Biochemist: A proline sits in a loop of our target, an HNH domain-containing protein from Hyphomicrobiales, facing an 85-residue minibinder.

The target sequence is MCQMNNSNKLTKLRTVQAKKQNWRCFYCGFQMWDGDPTLFSERYHLPVRSLNRFRCTAEHLKPRMDGGEDRPENLVAACKFCNQTRHRMGKVLSPATYQRHVRNRITAWKWHPLACHHLLK

The starting binder is DNEEALAFFEEFREQNPEFFSAFAKDDPARGVAQLAAYVAGRRPIPEEQQRALLDYIRFAVRGDDDDDDNEDLLRRAERLFRRAR

Computed backbone of the complex, before any changes:
């Protein structure tokens, strides 16, 4: 409600971006899910216990610290794995540079498990 | 190589929907049992195909929950192929 207005707004904006992206992660291009993972698990024949990595999250193109805003033009939808991995890196790459990094790792078969690659279609 | 493993995995998924349905329905014991039956009725599976199936099971069993007792199922699945080699 009152204290949660910004997170509710952010989730709605994230969902708008995910829909524009056809529910594909901005960085890796893999399909993402939101809400109940059961339908995603059944549709893509993936183990329900292991789907958290593909959960849809919000990401700011321009960080808030640099003046980035919670606006559609500054938000993309990214899967949890791509989002978390970017923040674990010792140097946080720009979105464009990170996207190239992720795509290179996918081409090398070193990003997501092999069993998940049908999500890239 | 990974392309051959992916092609095998796509065909295996098409031919063995019950295996994958077990993990999608959170019934990994049934999934491992399906694999055991598949292995028992056949000649030894090529090593790349074994690796693809084991990687899937490791992915499926370990998930996001480290204190799940599915580690016994993982050891059973690994044993299905280790004795063949």
């Amino acid at each position: 409600m009152c204290q949660m207005n910004n997170s509710n707004k952010l989730t709605k904006l994230r969902t708008v971006q995910a829909k524009k992206q056809n529910w594909r992660c901005f960085y890796c291009g893999f399909q993402m899910w939101d809400g109940d993972p059961t339908l995603f698990s059944e549709r893509y024949h993936l183990p329900v216990r292991s789907l958290n990595r593909f959960r849809c999250t919000a990401e700011h193109l321009k960080p808030r610290m640099d003046g980035g805003e919670d606006r559609p033009e500054n938000l993309v939808a990214a899967c949890k794995f791509c989002n978390q991995t970017r923040h674990r890196m010792g140097k946080v790459l720009s979105p464009a540079t990170y996207q190239r990094h992720v795509r290179n790792r996918i081409t090398a078969w070193k990003w997501h498990p092999l069993a998940c690659h049908h999500l890239l279609k | 190589d990974n392309e051959e493993a992916l092609a095998f995995f796509e065909e295996f998924r098409e031919q063995n929907p019950e295996f994958f349905s077990a993990f999608a329905k959170d019934d990994p014991a049934r999934g491992v049992a399906q694999l055991a039956a598949y292995v028992a009725g056949r000649r030894p599976i090529p090593e790349e195909q074994q690796r693809a199936l084991l990687d899937y099971i490791r992915f499926a069993v370990r998930g996001d929950d480290d204190d799940d007792d599915n580690e016994d199922l993982l050891r059973r699945a690994e044993r299905l192929f280790r004795r063949a080699r």

How do they meet?

Structural biologist: That proline, P47, lies against the binder's F23, Y56, F59 and A60. Binder helix 1 runs along a second target patch that includes W109, L114 and A115. All the structures and outcomes here are computed predictions, not laboratory measurements. Each design is compared with the baseline, the best one so far.

Biochemist: What happens with L6E, in helix 1?

Structural biologist: The modelled interface deteriorates. L6 rests against the target's W109, L114 and H117, and with glutamate the binder has no reliable placement. A charge is probably costly to bury in that largely nonpolar patch.

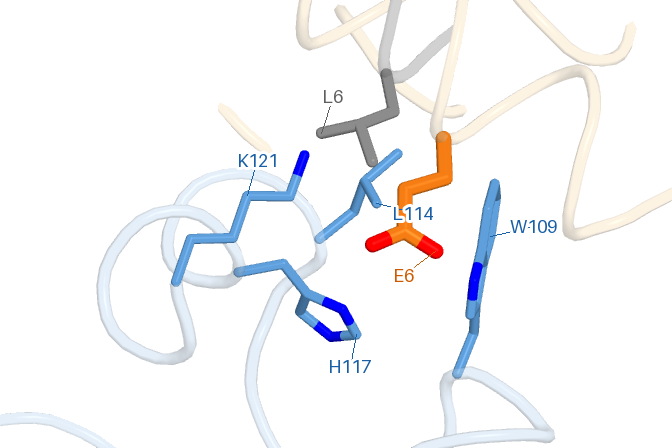
L6E beside target W109, L114, H117 and K121, with the old side chain gray, the new one orange and target residues blue. In every panel, a dashed line is a polar contact in that particular model; the text goes by what most predictions agree on, which may be fewer bonds.

Biochemist: And Y56V, in helix 4?

Structural biologist: It is predicted to be severely damaging. Y56 hydrogen-bonds to the backbone of target H45 and touches P47 and A115, linking both patches. Valine has neither the reach nor the hydroxyl, which may be why no dependable arrangement emerges.

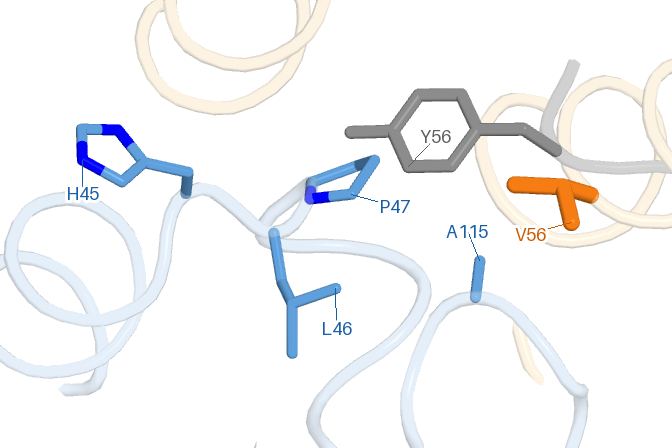
Y56V with target H45, L46, P47 and A115.

Biochemist: What about A24R in helix 2, together with F59M in helix 4?

Structural biologist: The modelled interface improves, and both enter the baseline. R24 touches target S41, as alanine did. M59 keeps the phenylalanine's contacts with target P47, S50, P113 and C116, but loses R53 and the backbone hydrogen bond to S50. Elsewhere, binder D55 gains a hydrogen bond to the L114 backbone, and the backbone of binder V61 gains one to R49. Flexible methionine may let the helix settle, but neither mutation can be credited alone.

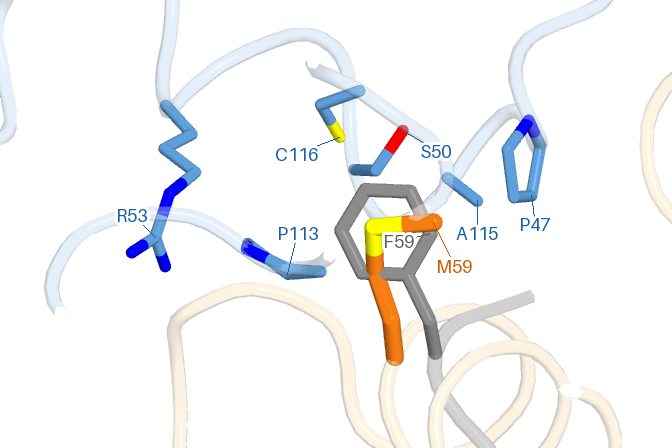
F59M among target P47, S50, R53, P113, A115 and C116.

Biochemist: How does D26E fare, in the loop after helix 2?

Structural biologist: The modelled interface deteriorates sharply. D26 touches target V48 and forms a salt bridge with R49, whereas the glutamate design has no trustworthy pose. The charge is unchanged, so I suspect the extra methylene misplaces the carboxylate or alters the loop.

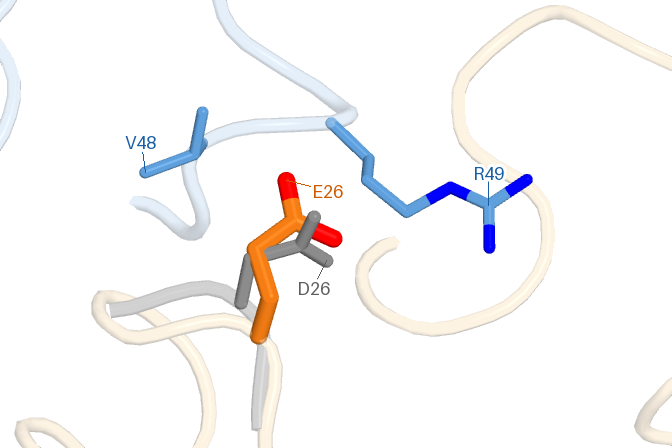
D26E next to target V48 and R49.

Biochemist: Then R13L, in helix 1?

Structural biologist: The prediction is that it is highly damaging. R13 lies against target H45, and with leucine the complex becomes uncertain. Arginine's length and polar tip may both suit this spot, though that contact hardly explains so large an effect.

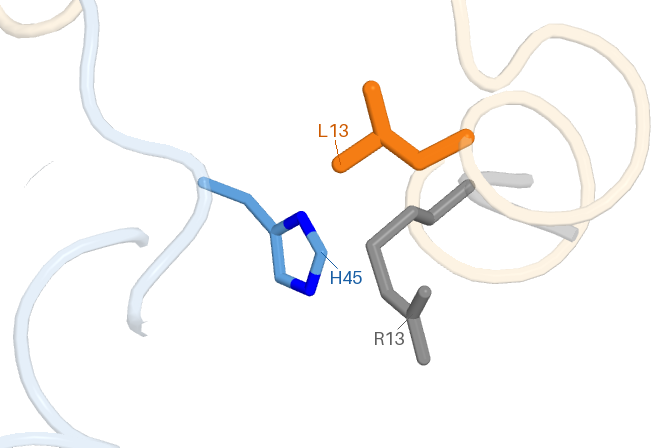
R13L near target H45, with the variant laid onto the earlier design's pose.

Biochemist: What does A60L do, in helix 4?

Structural biologist: It makes the modelled interface deteriorate greatly. A60 sets its methyl against target P47, and the leucine design finds no convincing fit. There may be little room beside the proline ring.

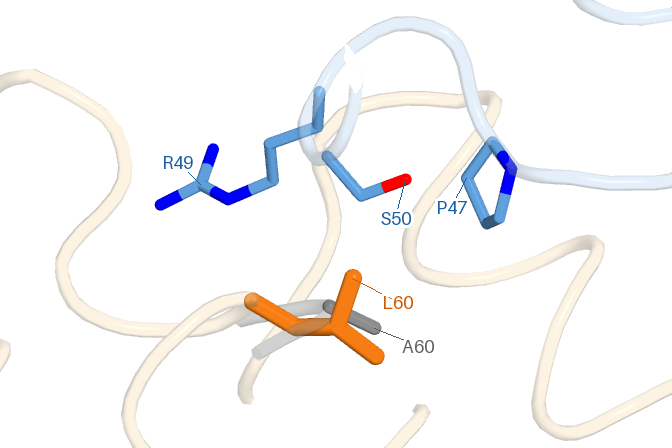
A60L with target P47, R49 and S50.

Biochemist: And R13T paired with V61D?

Structural biologist: Together they are predicted to be very damaging. In the baseline, R13 touches target H45 and the V61 backbone bonds to R49; now the binder's position is unresolved. Threonine is short, and aspartate might unsettle helix 4, but the blame cannot be divided.

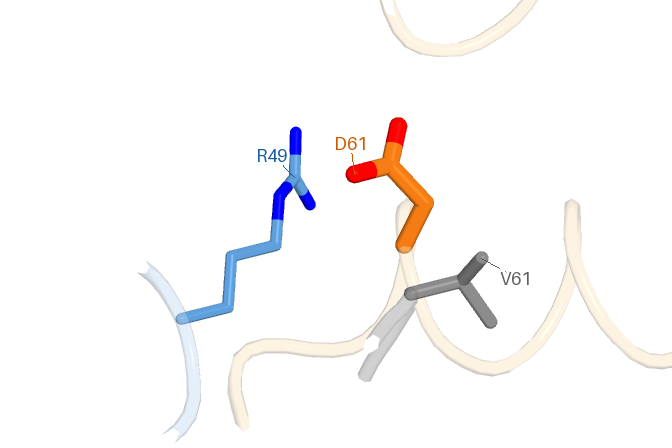
V61D near target R49, with the variant superimposed on the earlier design's pose.

Biochemist: What comes of F9W, in helix 1?

Structural biologist: The modelled interface deteriorates. F9 touches target A115, and tryptophan adds L114. Binder R13 also gains a hydrogen bond to the A115 backbone, but it leaves H45, while binder N2 loses its contact with L114 and D55 its hydrogen bond there. The larger ring seems to gain ground at its neighbours' expense.

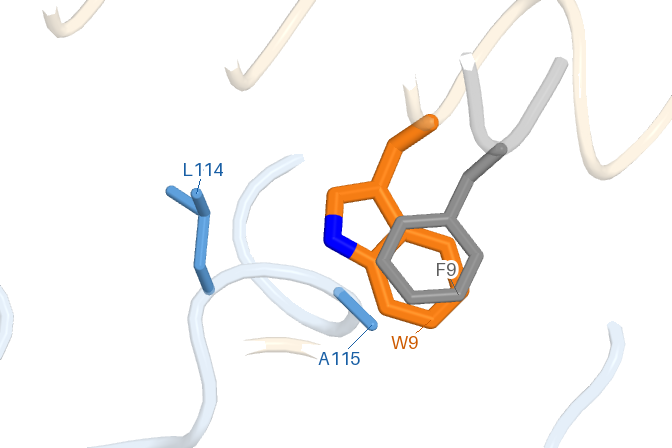
F9W against target L114 and A115.

Biochemist: How about A52V, in helix 4?

Structural biologist: It is predicted to be strongly advantageous, and joins the baseline. The binder's A52 only grazes target L114, while valine nestles against both L114 and A115. Binder F20 also comes into contact with H45. The added methyl groups probably fill a nonpolar gap without crowding it.

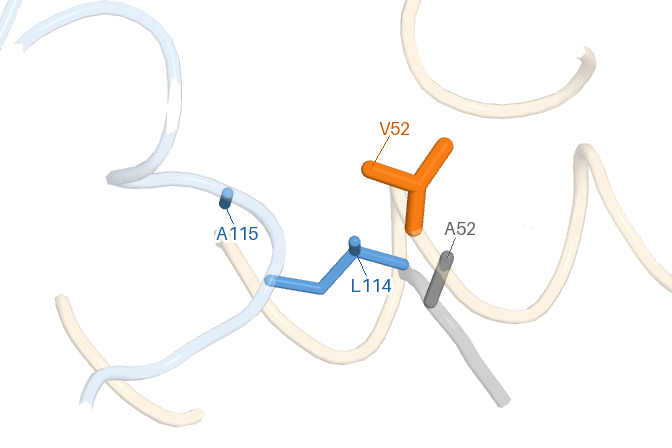
A52V against target L114 and A115.

Biochemist: What about R24Q with D55S?

Structural biologist: The modelled interface improves, so both are carried forward. R24 simply touched target S41, but Q24 hydrogen-bonds to its backbone. S55 keeps the aspartate's hydrogen bonds to the backbone of target L114 and A115, while giving up contact with P113. Neutral polar groups may satisfy backbone partners without the cost of burying charge, though this design cannot separate the mutations.

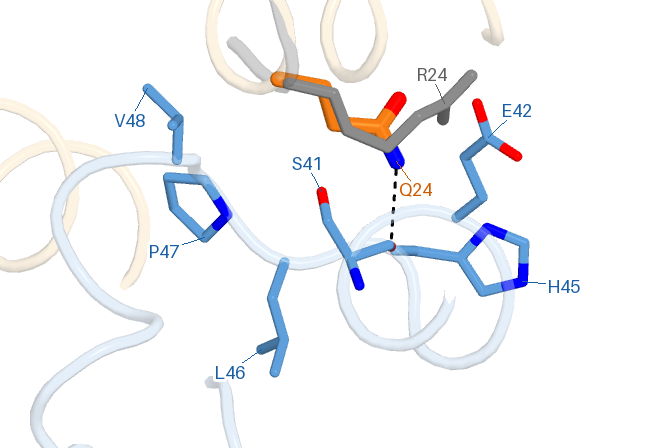
R24Q with target S41, E42, H45, L46, P47 and V48.

Biochemist: And E3D plus A5F, early in helix 1?

Structural biologist: That pair is predicted to be severely damaging. E3 leans on target W109 and A5 just brushes L114; after the mutations, no pose can be trusted. Aspartate may fall short and favors helices less, or phenylalanine may be too bulky.

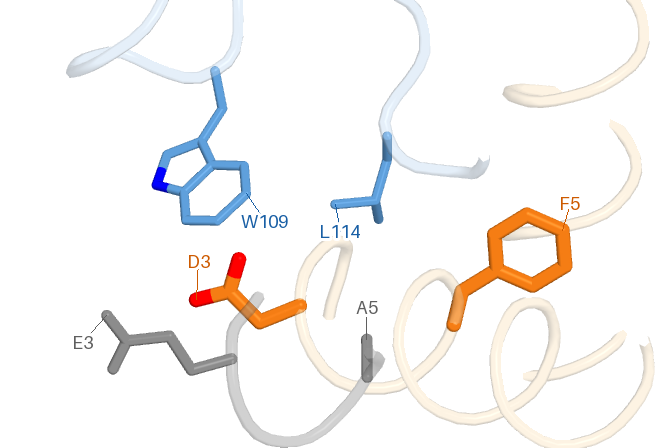
A5F and E3D near target W109 and L114, with the variant laid onto the earlier design's pose.

Biochemist: What follows from S55V and Y56M?

Structural biologist: A steep deterioration of the modelled interface, with no reliable docking. S55 bonds to the target backbone at L114 and A115, and Y56 to that at H45. Neither replacement has a hydroxyl, and methionine also lacks the ring that meets P47 and A115. Either loss could be responsible.

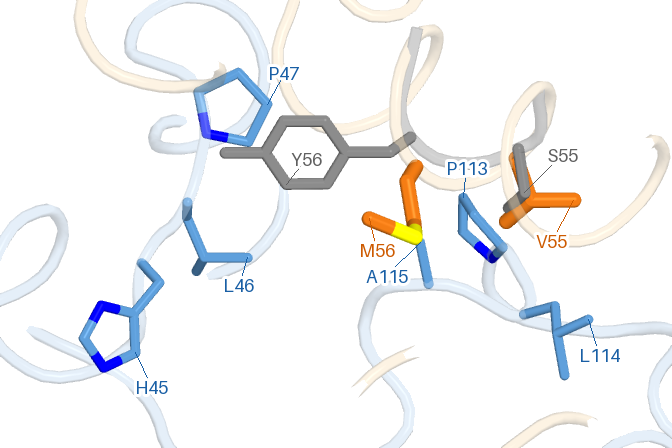
Y56M and S55V with target H45, L46, P47, P113, L114 and A115, with the variant overlaid on the earlier design's pose.

Biochemist: How does N2Q do alongside F8L?

Structural biologist: The combination is predicted to be highly damaging, leaving the binder without a settled position. N2 rests on target W109 and L114, where a longer amide may fit poorly. F8 has no consistent target contact, so leucine might act through the binder's own fold. The contacts don't tell us which matters.

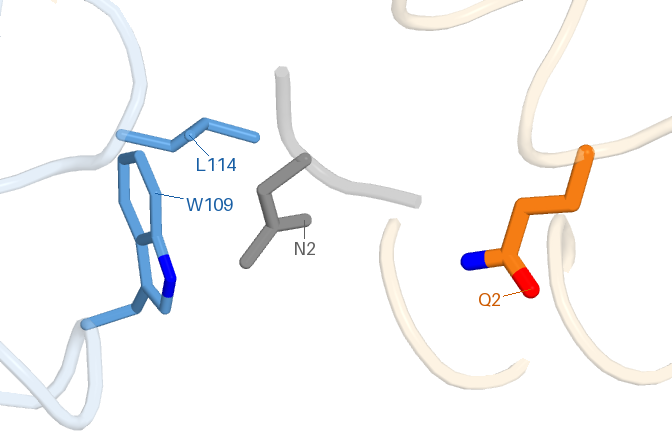
N2Q beside target W109 and L114, with the variant placed on the earlier design's pose.

Biochemist: And F23Y with S55Y?

Structural biologist: The modelled interface deteriorates drastically, and the pose becomes uncertain. F23 lies on target P47 and makes a backbone-to-backbone hydrogen bond with V48; tyrosine adds a hydroxyl that may lack a partner. At 55, a large ring replaces a serine tucked against the L114 and A115 backbone. Crowding there is plausible, but unproven with both changed.

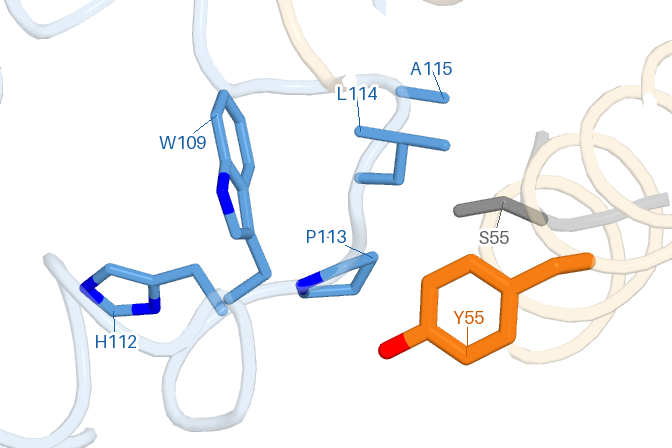
S55Y near target W109, H112, P113, L114 and A115, with the variant laid onto the earlier design's pose.

Biochemist: What if Q24R puts the arginine back?

Structural biologist: That is predicted to be very damaging. Q24 hydrogen-bonds to the target's S41 backbone, and with arginine no dependable pose remains. So glutamine matters in this baseline. Yet arginine was accommodated while the binder had D55, suggesting that these positions depend on each other in a way the contacts don't reveal.

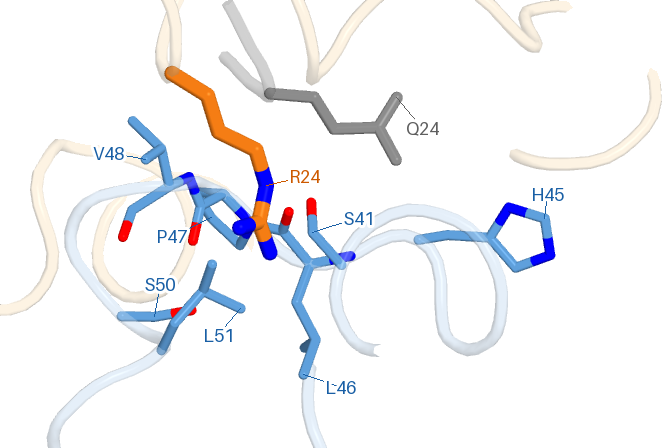
Q24R with target S41, H45, L46, P47, V48, S50 and L51, with the variant superimposed on the earlier design's pose.

Biochemist: What about F23L and D26P together?

Structural biologist: Here the modelled interface deteriorates. L23 only skims target P47 and lacks the backbone bond to V48. P26 makes a backbone hydrogen bond to R49, but the aspartate's salt bridge and V48 contact are gone. Binder Q24 gains a hydrogen bond to S41 and a contact with L46, apparently too little to compensate.

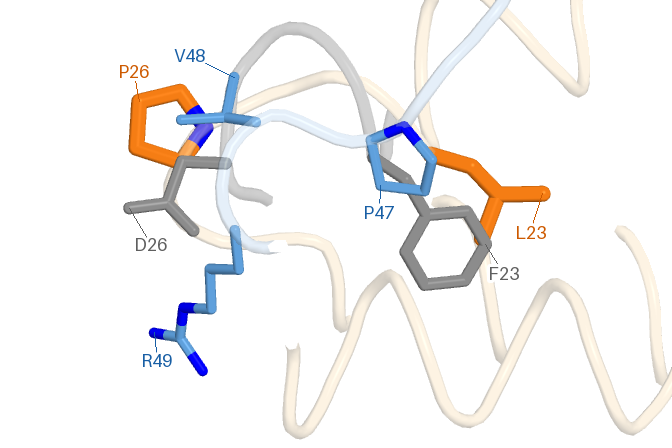
D26P and F23L beside target P47, V48 and R49.

Biochemist: And Y56R?

Structural biologist: It is predicted to be severely damaging, with no credible placement. Arginine can donate hydrogen bonds, but it brings charge to where the tyrosine ring meets target P47 and A115. Taken with valine and methionine, this suggests the site favors a ring whose hydroxyl reaches the H45 backbone.

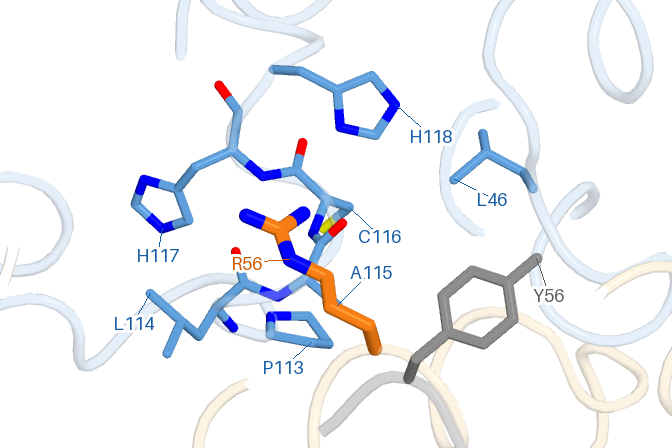
Y56R with target L46, P113, L114, A115, C116, H117 and H118, with the variant overlaid on the earlier design's pose.

Biochemist: How does A60I fare with D68S, a loop mutation?

Structural biologist: The modelled interface deteriorates greatly. I60 still touches target P47, but binder F23 loses both P47 and its backbone bond to V48, and D26 loses V48. Binder Q24 gains a hydrogen bond to S41. Neither residue at 68 holds a steady contact. Bulk at 60 may push F23 away, consistent with the leucine result, although D68S could contribute.

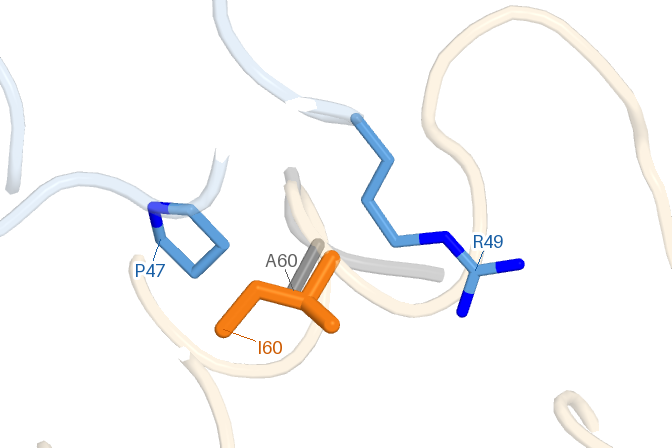
A60I next to target P47 and R49.

Biochemist: And N2R?

Structural biologist: That mutation is predicted to be highly damaging. N2 sits against target W109 and L114, and the arginine design has no well-defined pose. Although arginine can stack on tryptophan, this spot may favor a shorter side chain, which would also fit the design containing N2Q.

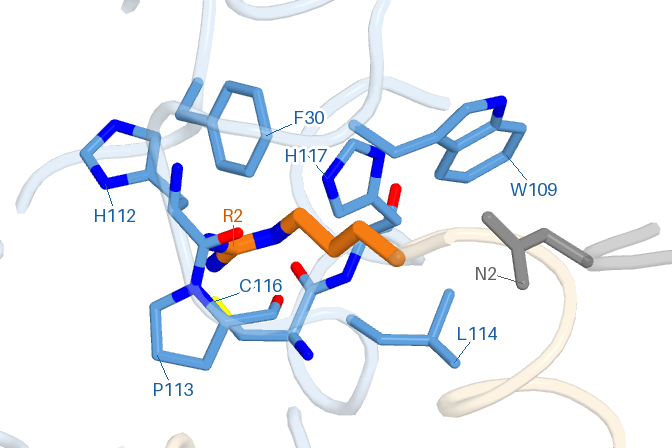
N2R with target F30, W109, H112, P113, L114, C116 and H117, with the variant laid onto the earlier design's pose.

Biochemist: Which design comes out best overall?

Structural biologist: The one carrying A24Q, A52V, D55S and F59M relative to the start. Its modelled interface is greatly improved and confidently predicted.

Its sequence is DNEEALAFFEEFREQNPEFFSAFQKDDPARGVAQLAAYVAGRRPIPEEQQRVLLSYIRMAVRGDDDDDDNEDLLRRAERLFRRAR

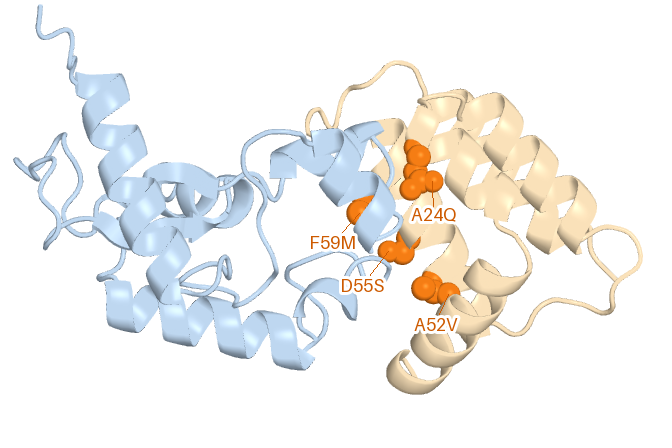
The whole final complex, with the target pale blue, the binder pale orange and side chains that differ from the start as orange spheres.

Biochemist: So what does this target want from a binder?

Structural biologist: The predictions favor close nonpolar packing on two patches, with hydrogen bonds to the target's backbone. Around target P47, they favor the binder's F23 ring, a small A60 and M59, although methionine was never introduced alone. Binder Y56 links that patch to A115 while bonding to the H45 backbone. Along target W109, L114 and A115, they favor a compact N2 and hydrophobic L6, F9 and V52, with valine the clearest single gain.

For polar contacts, the predictions favor the binder's Q24 at the S41 backbone, paired with a small S55 at the L114 and A115 backbone, plus a long R13 beside H45 and a short acidic D26 at R49. What they disfavor is charge at binder positions 6 and 56, extra bulk at 2, 9 and 60, a longer acid at 26, and replacing R13 or Y56.